Side-chain requirements of a minibinder for an SCP2 domain-containing protein

The target is an SCP2 domain-containing protein from Chloroflexota.

Target sequence: MVTVTERAAQLLKEIQEGQEESAGKVVRLVSRGDRFEFAFDERREDDQVIQSGDTDVLLVGTDVSELLGDATIDSQDTPTGPRFTLSTQGESPA

Starting minibinder sequence: SEIERLVERNLPRIREEAMAIARELGSEEAIERAEEMLESLRRQVKRKVRRKEREMGPGSPGLRAAVMEIIERDARHLYALPGGVQPANSQ

Here is the predicted structure of the unmutated complex.
Amino acid sequence: MVTVTERAAQLLKEIQEGQEESAGKVVRLVSRGDRFEFAFDERREDDQVIQSGDTDVLLVGTDVSELLGDATIDSQDTPTGPRFTLSTQGESPA
Amino acid sequence: SEIERLVERNLPRIREEAMAIARELGSEEAIERAEEMLESLRRQVKRKVRRKEREMGPGSPGLRAAVMEIIERDARHLYALPGGVQPANSQ
């Protein structure tokens, strides 16, 4: 199950509220080969939908949710701006 | 105008810093997505600056500082999405 910290959720909310060309879309976590990235997309019926208050802030498709298992998205302030981080829990290599 | 000059002086630097992060992604598609996001954010910044100028009035004391705050705050948004998700570190 993917969780999002309050800090990261607030940042996602601010980003999507400011996007005119992506109005009505939510940020989706996507797998792009060996990296996870964000895209703006419409909600799908099988998505995990993470909310902050009444606002959808992140969509995670079933395939990505299963790939990640228990994972937390946070953000860090850096000198050049905030960045999103991902930590995963508990999956050991066999 | 002085306000437009602040925007034109600062936004290209901020864009290049964000594009450097996006180029770490390596794919043409990722770079194109980053460029689209950054252009949208650039338009957003310009709109916010124009609104602030209307609200305070051109030539008002403190307008430069308020505009710079908008520019620098929105730099944080410019960097947050194109770089994707980084692994959490202990540092």

All structures and binding outcomes described here are computed predictions, and none has been tested by experiment.

The first round introduces Arg76His/Gln86Met/Pro87Leu, which our model suggests leaves recognition of the target about the same. On the binder's third helix, His76 keeps the contact with target Pro82 and adds a hydrogen bond to the backbone of target Thr80. In the binder's strand, Met86 rests on target Thr85 but lacks the backbone pairing of Gln86, while Leu87 reaches target Asp34 and Arg35. The pose shifts, and gains and losses may cancel. The starting design remains the baseline.

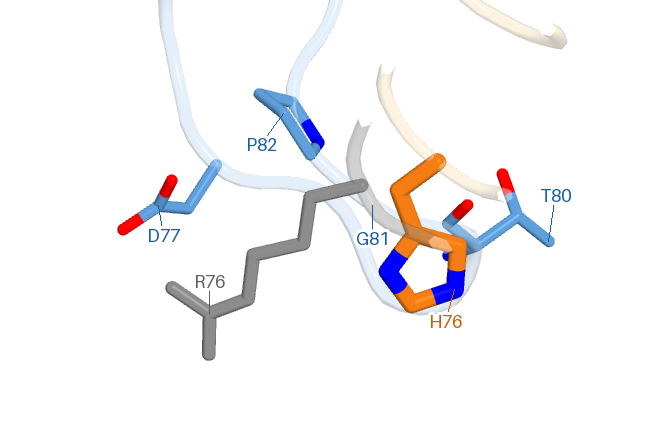
Arg76His with target Asp77, Thr80, Gly81 and Pro82; close-ups show the old side chain in gray, the new one in orange and target residues in blue. In every panel, a dashed line is a polar contact in that particular model; a bond that most other predictions lack is treated as absent in the text.

The second round tests Leu81Met, which on this prediction would make binding stronger. Leu81, in the third helix, lies against the target's hydrophobic Ile15, Phe38 and Phe40, and methionine retains the first two. Elsewhere, binder Glu17 meets target Thr80 and binder Arg51 forms a salt bridge with target Glu20. The local contacts do not explain the gain, which may come from a small resettling of the interface. Met81 enters the baseline.

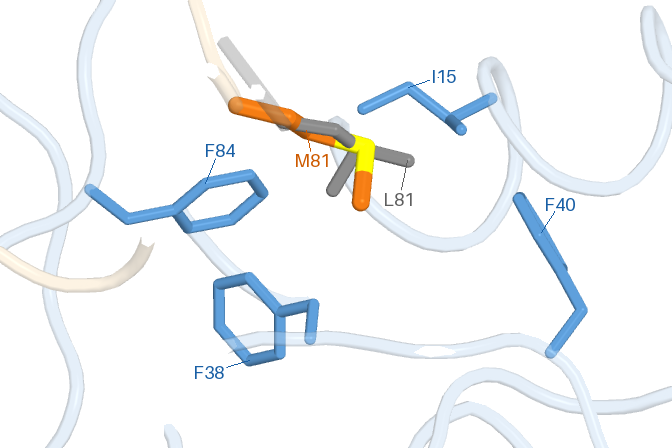
Leu81Met with target Ile15, Phe38, Phe40 and Phe84.

Round three assesses Lys48Tyr/Met81Glu/Ala88Leu, and the variant is predicted to bind far less strongly than the baseline. The model cannot place it reliably on the target. The mutations alter a lysine that hydrogen-bonds to the backbone of target Gly18, put a charge where methionine meets hydrophobic side chains, and enlarge a residue paired with the backbone of target Leu86. Burying glutamate is a plausible cost, but no mutation is isolated, and all are discarded.

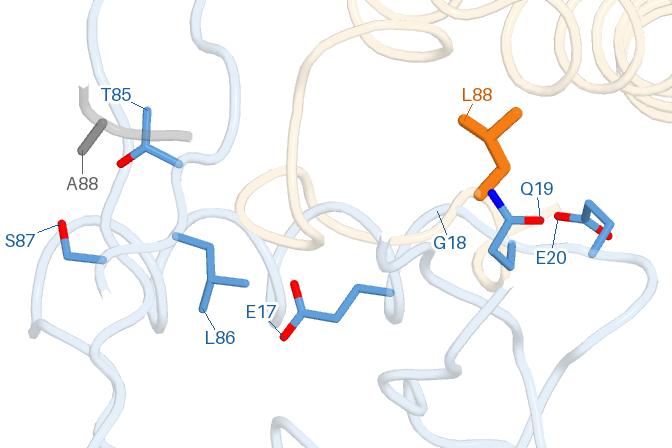
Ala88Leu, with the variant overlaid on the earlier pose, near target Glu17 to Glu20 and Thr85 to Ser87.

In round four, the Gln86Trp variant is predicted to be a better binder than the baseline. Gln86 pairs through its backbone with target Phe84 and Leu86. Tryptophan gives up that pairing and instead packs against target Leu29, Phe36, Phe38, Phe84, Thr85 and Leu86. Its large aromatic ring probably covers this mostly hydrophobic face of the target's strands in a way that polar glutamine cannot. Trp86 is carried forward.

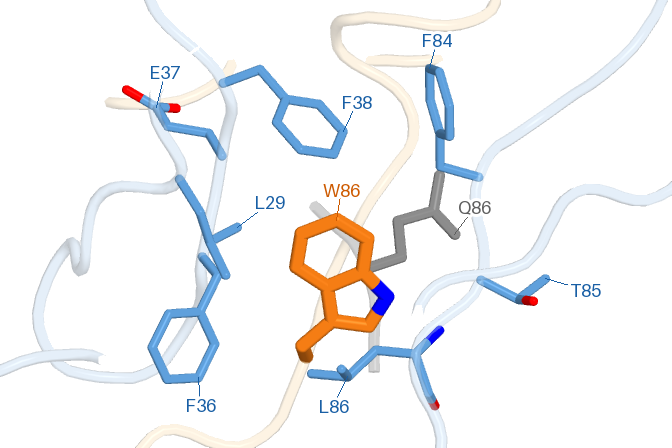
Gln86Trp, with the old binder overlaid on the new pose, among target Leu29, Phe36 to Phe38 and Phe84 to Leu86.

Round five makes Arg76Ile, which our model suggests severely hinders recognition. In the baseline, Arg76 forms a salt bridge with target Glu14 and lies against target Pro82, whereas the variant has no dependable pose. Since histidine was tolerated in the first round, albeit alongside other mutations, the position may need a polar side chain more than that particular salt bridge. Arg76 stays.

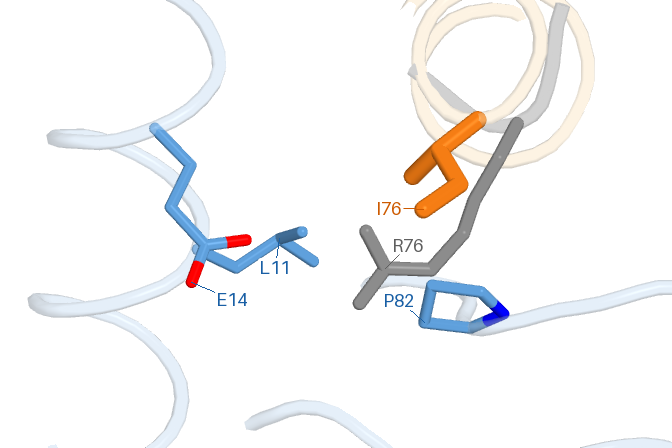
Arg76Ile with target Leu11, Glu14 and Pro82.

Arg51Leu follows in round six, and on this prediction it would weaken binding. Arg51, in the second helix, pairs with the acidic Glu20 of a target loop. Leucine makes no lasting contact with the target, and binder Lys48 also stops packing on Glu20. The cost may therefore lie partly in disturbing this neighbour. The baseline is unchanged.

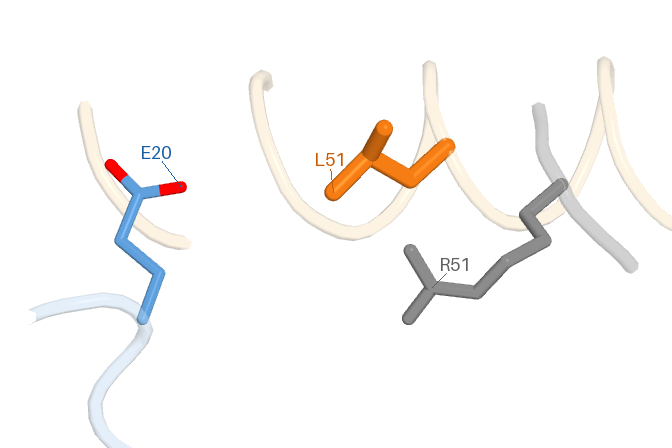
Arg51Leu with target Glu20.

Round seven assesses Glu24Trp/Trp86Gln/Asn89Met, a variant expected to bind far less strongly than the baseline. No reliable complex emerges. It removes both the salt bridge from binder Glu24 to target Arg83 and the hydrophobic packing of Trp86, while Asn89 had no stable contact to lose. Earlier designs docked with Gln86, so that reversion alone may not account for so large a drop. The set is dropped.

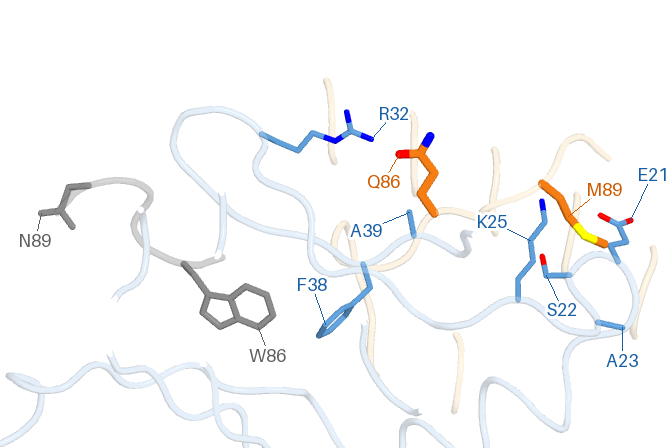
Trp86Gln and Asn89Met, with the variant overlaid on the earlier pose, near target Glu21 to Ala23, Lys25, Arg32, Phe38 and Ala39.

The Lys48His variant of round eight is predicted to be a far worse binder, and its position on the target is uncertain. From the second helix, Lys48 reaches the backbone of target Gly18 and lies along target Glu20. A long, flexible, positive side chain suits this acidic region, and the shorter, mostly neutral histidine probably cannot substitute. Tyrosine here could likewise have contributed to the loss in round three. Lys48 is retained.

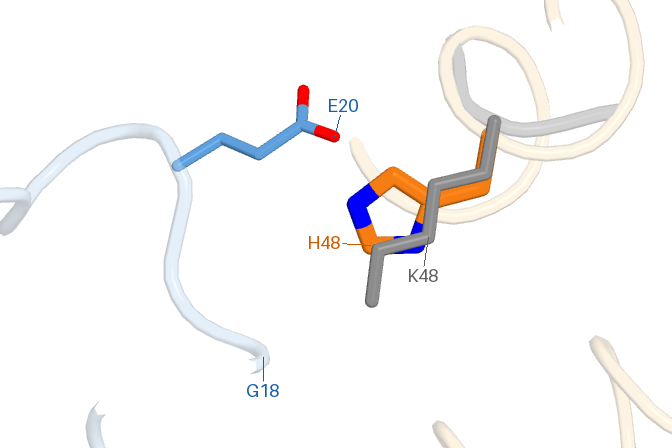
Lys48His, with the variant overlaid on the earlier pose, near target Gly18 and Glu20.

Round nine combines Ser27Asp/Pro82Val/Val85Ser, which our model suggests greatly enhances recognition. Binder Ser27 and Val85 only graze target Arg35. Their replacements both engage it, Asp27 through a salt bridge from a loop and Ser85 through hydrogen bonds from the strand, although Asp27 also comes near the like-charged target Glu37. Position 82 has no steady contact in either form. Binder Glu17 also replaces Glu24 as the partner of target Arg83. Giving Arg35 polar partners is a likely source of the gain, but the mutations cannot be credited separately. All three join the baseline.

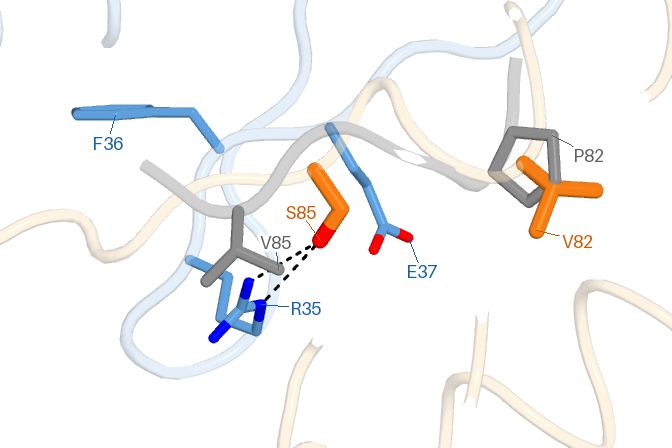
Val85Ser and Pro82Val with target Arg35, Phe36 and Glu37.

Round ten tests Tyr79Arg, which on this prediction would make binding little different. Tyr79, in the third helix, rests on target Thr80, and arginine instead hydrogen-bonds to that residue's backbone. Binder Glu17 loses its hold on target Thr80 and Arg83, while binder Glu24 regains Arg83. These exchanges appear to balance, and Tyr79 is kept.

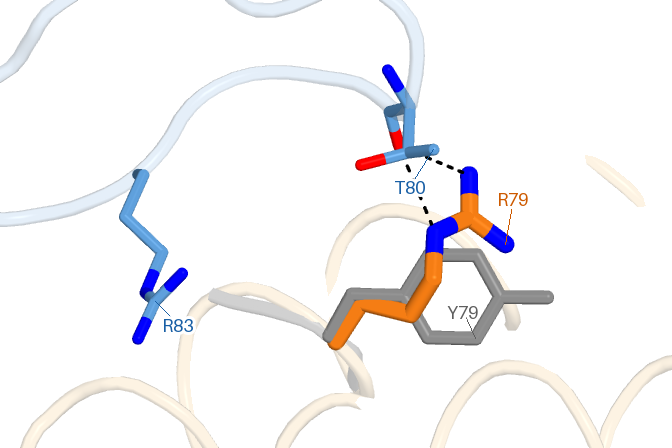
Tyr79Arg with target Thr80 and Arg83.

In round eleven, the Arg33Lys variant is expected to bind about as strongly as the baseline. From the second helix, lysine reproduces arginine's salt bridge with target Glu37 and its hydrogen bond to the backbone of target Phe38. Either long, basic side chain seems adequate, and the baseline keeps Arg33.

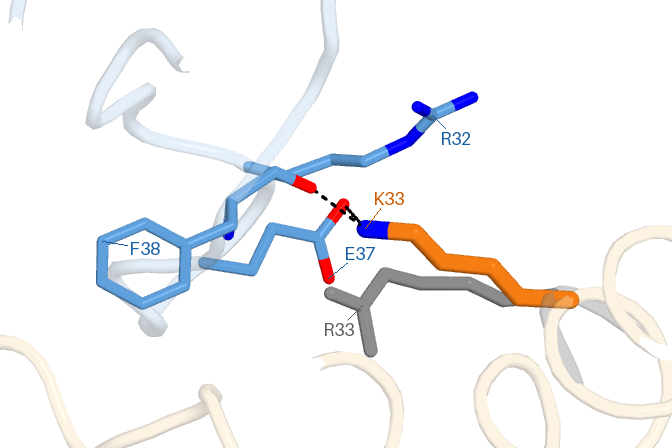
Arg33Lys with target Arg32, Glu37 and Phe38.

The Leu25Glu variant of round twelve is predicted to be a far worse binder, with no trustworthy pose. Leu25, in the first helix, only brushes target Arg35, so its interface contacts do not explain the result. It may support the binder's own fold, or another acid may be unwelcome so close to binder Asp27. The mutation is not adopted.

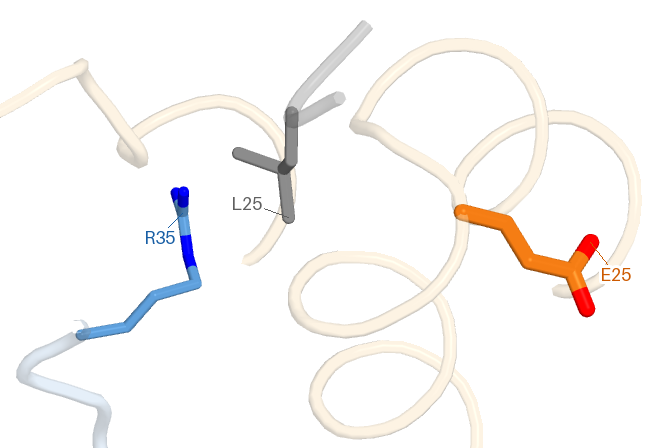
Leu25Glu, with the variant overlaid on the earlier pose, near target Arg35.

Round thirteen makes the reversion Met81Leu, which our model suggests has little effect on recognition. Methionine now touches target Ile15, Val27, Phe38 and Phe40, and leucine keeps all but Val27. The advantage seen in round two thus seems to depend on the surrounding design, with either hydrophobic residue serving in this one. Met81 remains.

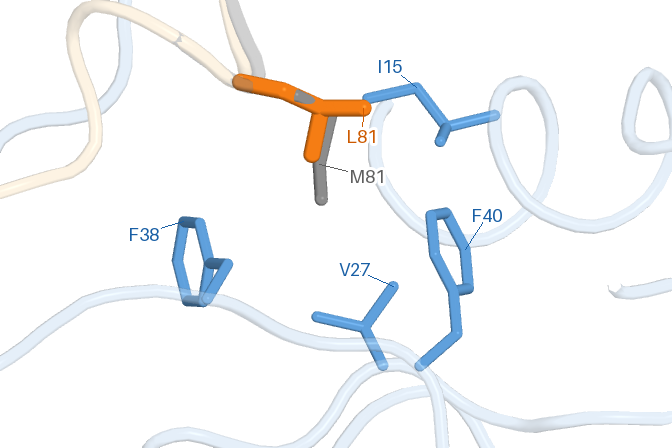
Met81Leu with target Ile15, Val27, Phe38 and Phe40.

Ser85Arg is tested in round fourteen, and on this prediction binding would be much the same. Serine's hydrogen bonds to target Arg35 give way to a salt bridge with target Glu37, at the price of placing a positive charge beside Arg35. The attraction and the losses plausibly offset each other. Ser85 stays, although it evidently is not indispensable in the model.

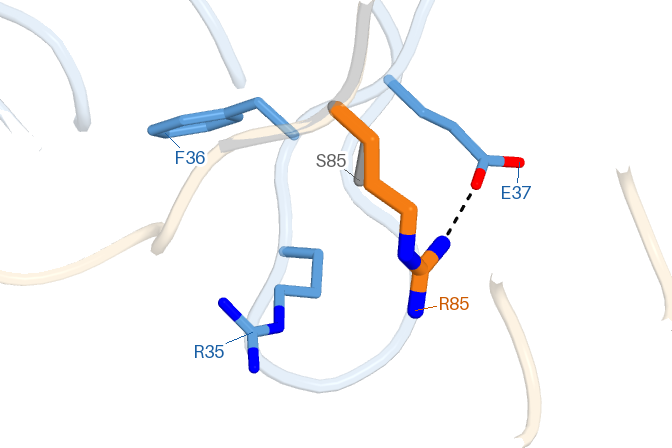
Ser85Arg with target Arg35, Phe36 and Glu37.

Round fifteen assesses Arg47His, and the variant is expected to bind about as strongly as the baseline. Arg47 forms salt bridges with target Glu20 and Glu21, whereas histidine has no persistent contact. Binder Gln44 rearranges its hydrogen bonds along the same target loop, and nearby basic residues on the second helix may make these exposed salt bridges redundant. The baseline is unchanged.

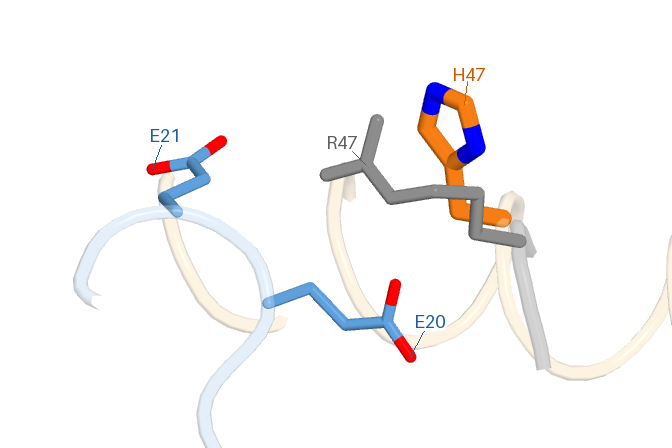
Arg47His with target Glu20 and Glu21.

In round sixteen, the Glu17Lys/Asp27Glu/Arg51Ser variant is predicted to be a far worse binder. The original residues form salt bridges with target Arg83, Arg35 and Glu20, respectively, and none of the replacements holds a steady contact. The pose moves, and binder Arg33 loses target Glu37 and Phe38. Charge reversal next to Arg83 is a reasonable suspect, but the loss belongs to the set as a whole, which is discarded.

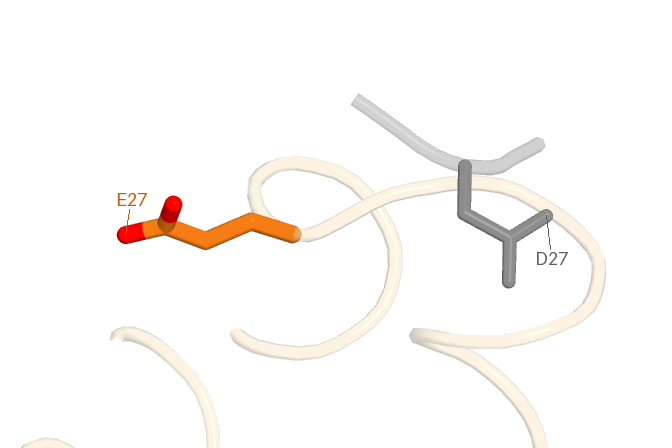
Asp27Glu, with the old binder overlaid on the new pose and no target residue close enough to be drawn.

Round seventeen introduces Ala88Trp, which our model suggests leaves recognition essentially unaffected. Both residues, in the loop after the binder's strand, pair with the backbone of target Asp34 and pack against target Asp34, Arg35 and Phe36. The large ring finds no new partner, so the position probably contributes mainly through its backbone. Ala88 is kept.

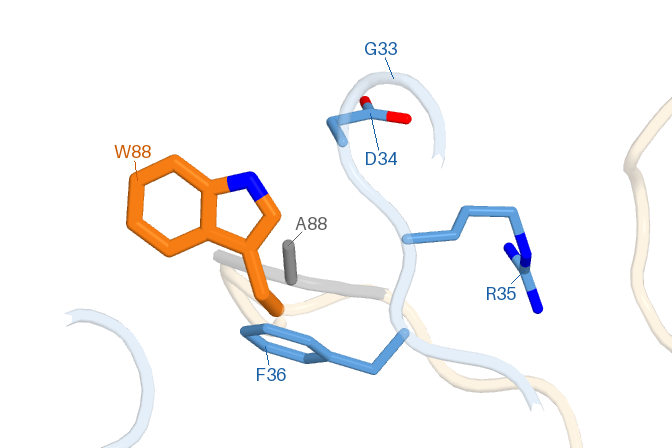
Ala88Trp with target Gly33, Asp34, Arg35 and Phe36.

Round eighteen tests Ala80Val, which on this prediction would make binding weaker. Ala80, in the third helix, sits against target Phe84. Valine also reaches target Ile15 and Pro82, but binder Arg76 and Tyr79 lose their contacts with target Gly81 and Thr80. The branched side chain seems to crowd a tight site and displace its neighbours. Ala80 stays.

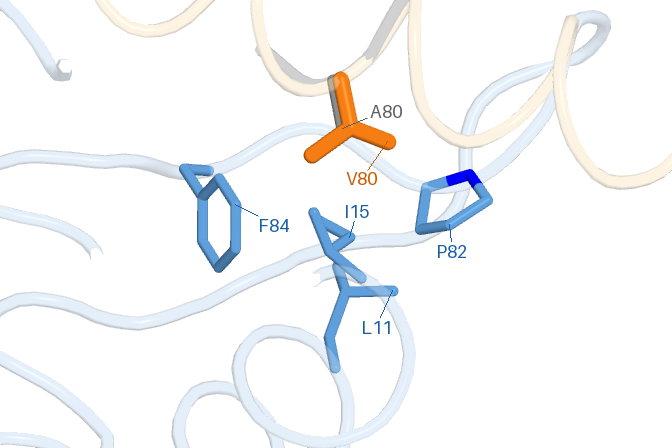
Ala80Val with target Leu11, Ile15, Pro82 and Phe84.

In round nineteen, the Arg51Met variant is expected to bind about as strongly as the baseline. Like leucine in round six, methionine loses the salt bridge to target Glu20, but here binder Lys48 keeps its packing. The salt bridge itself therefore appears dispensable in this design. The earlier penalty may reflect leucine's branched shape or the different baseline. Arg51 is retained.

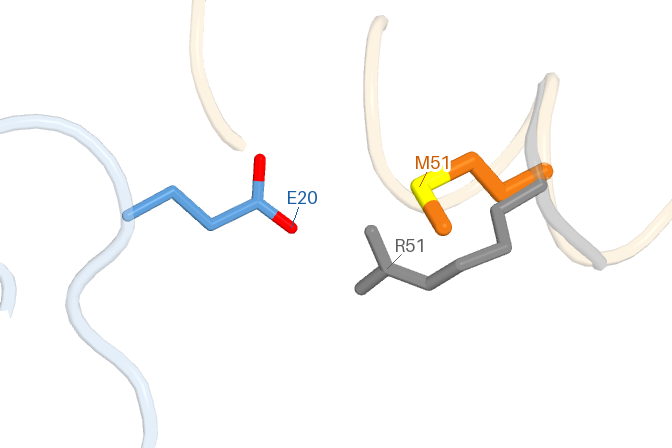
Arg51Met with target Glu20.

The best design overall is the one from round nine, which carries Ser27Asp/Leu81Met/Pro82Val/Val85Ser/Gln86Trp. Its interface is modelled with confidence, and it is predicted to bind far better than the starting design.

Final sequence: SEIERLVERNLPRIREEAMAIARELGDEEAIERAEEMLESLRRQVKRKVRRKEREMGPGSPGLRAAVMEIIERDARHLYAMVGGSWPANSQ

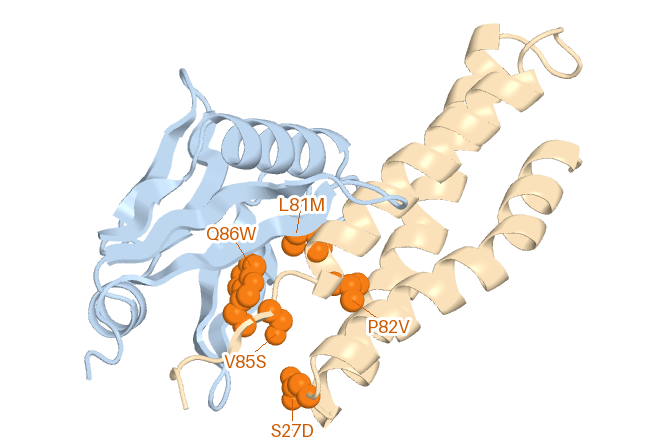
The final complex, with the target in pale blue, the binder in pale orange and side chains that differ from the start as orange spheres.

The predictions favor a binder that covers the target's hydrophobic surface with well-fitted side chains. These are tryptophan at binder position 86 against target Leu29, Phe38, Phe84 and Leu86, methionine or leucine at 81 against target Ile15, Phe38 and Phe40, and a small alanine at 80 against target Phe84. Alongside them, binder residues 84, 86 and 88 pair with the backbone of target Phe38, Phe36 and Asp34.

Around this core, the predictions favor complementary polar groups: Lys48 at target Gly18 and Glu20, arginine or lysine at 33 for target Glu37, an acid at 17 or 24 for target Arg83, and Asp27 with Ser85 at target Arg35, though that pair's benefit is seen only together with Val82. Binder positions 47, 79, 85 and 88 each tolerate the single substitution tried, and 51 accepts methionine but fares worse with leucine. The predictions argue against extra bulk at 80, isoleucine at 76, ring-bearing replacements for Lys48, an acid in place of Leu25 and, less certainly, a charge at 81 or a positive charge at 17.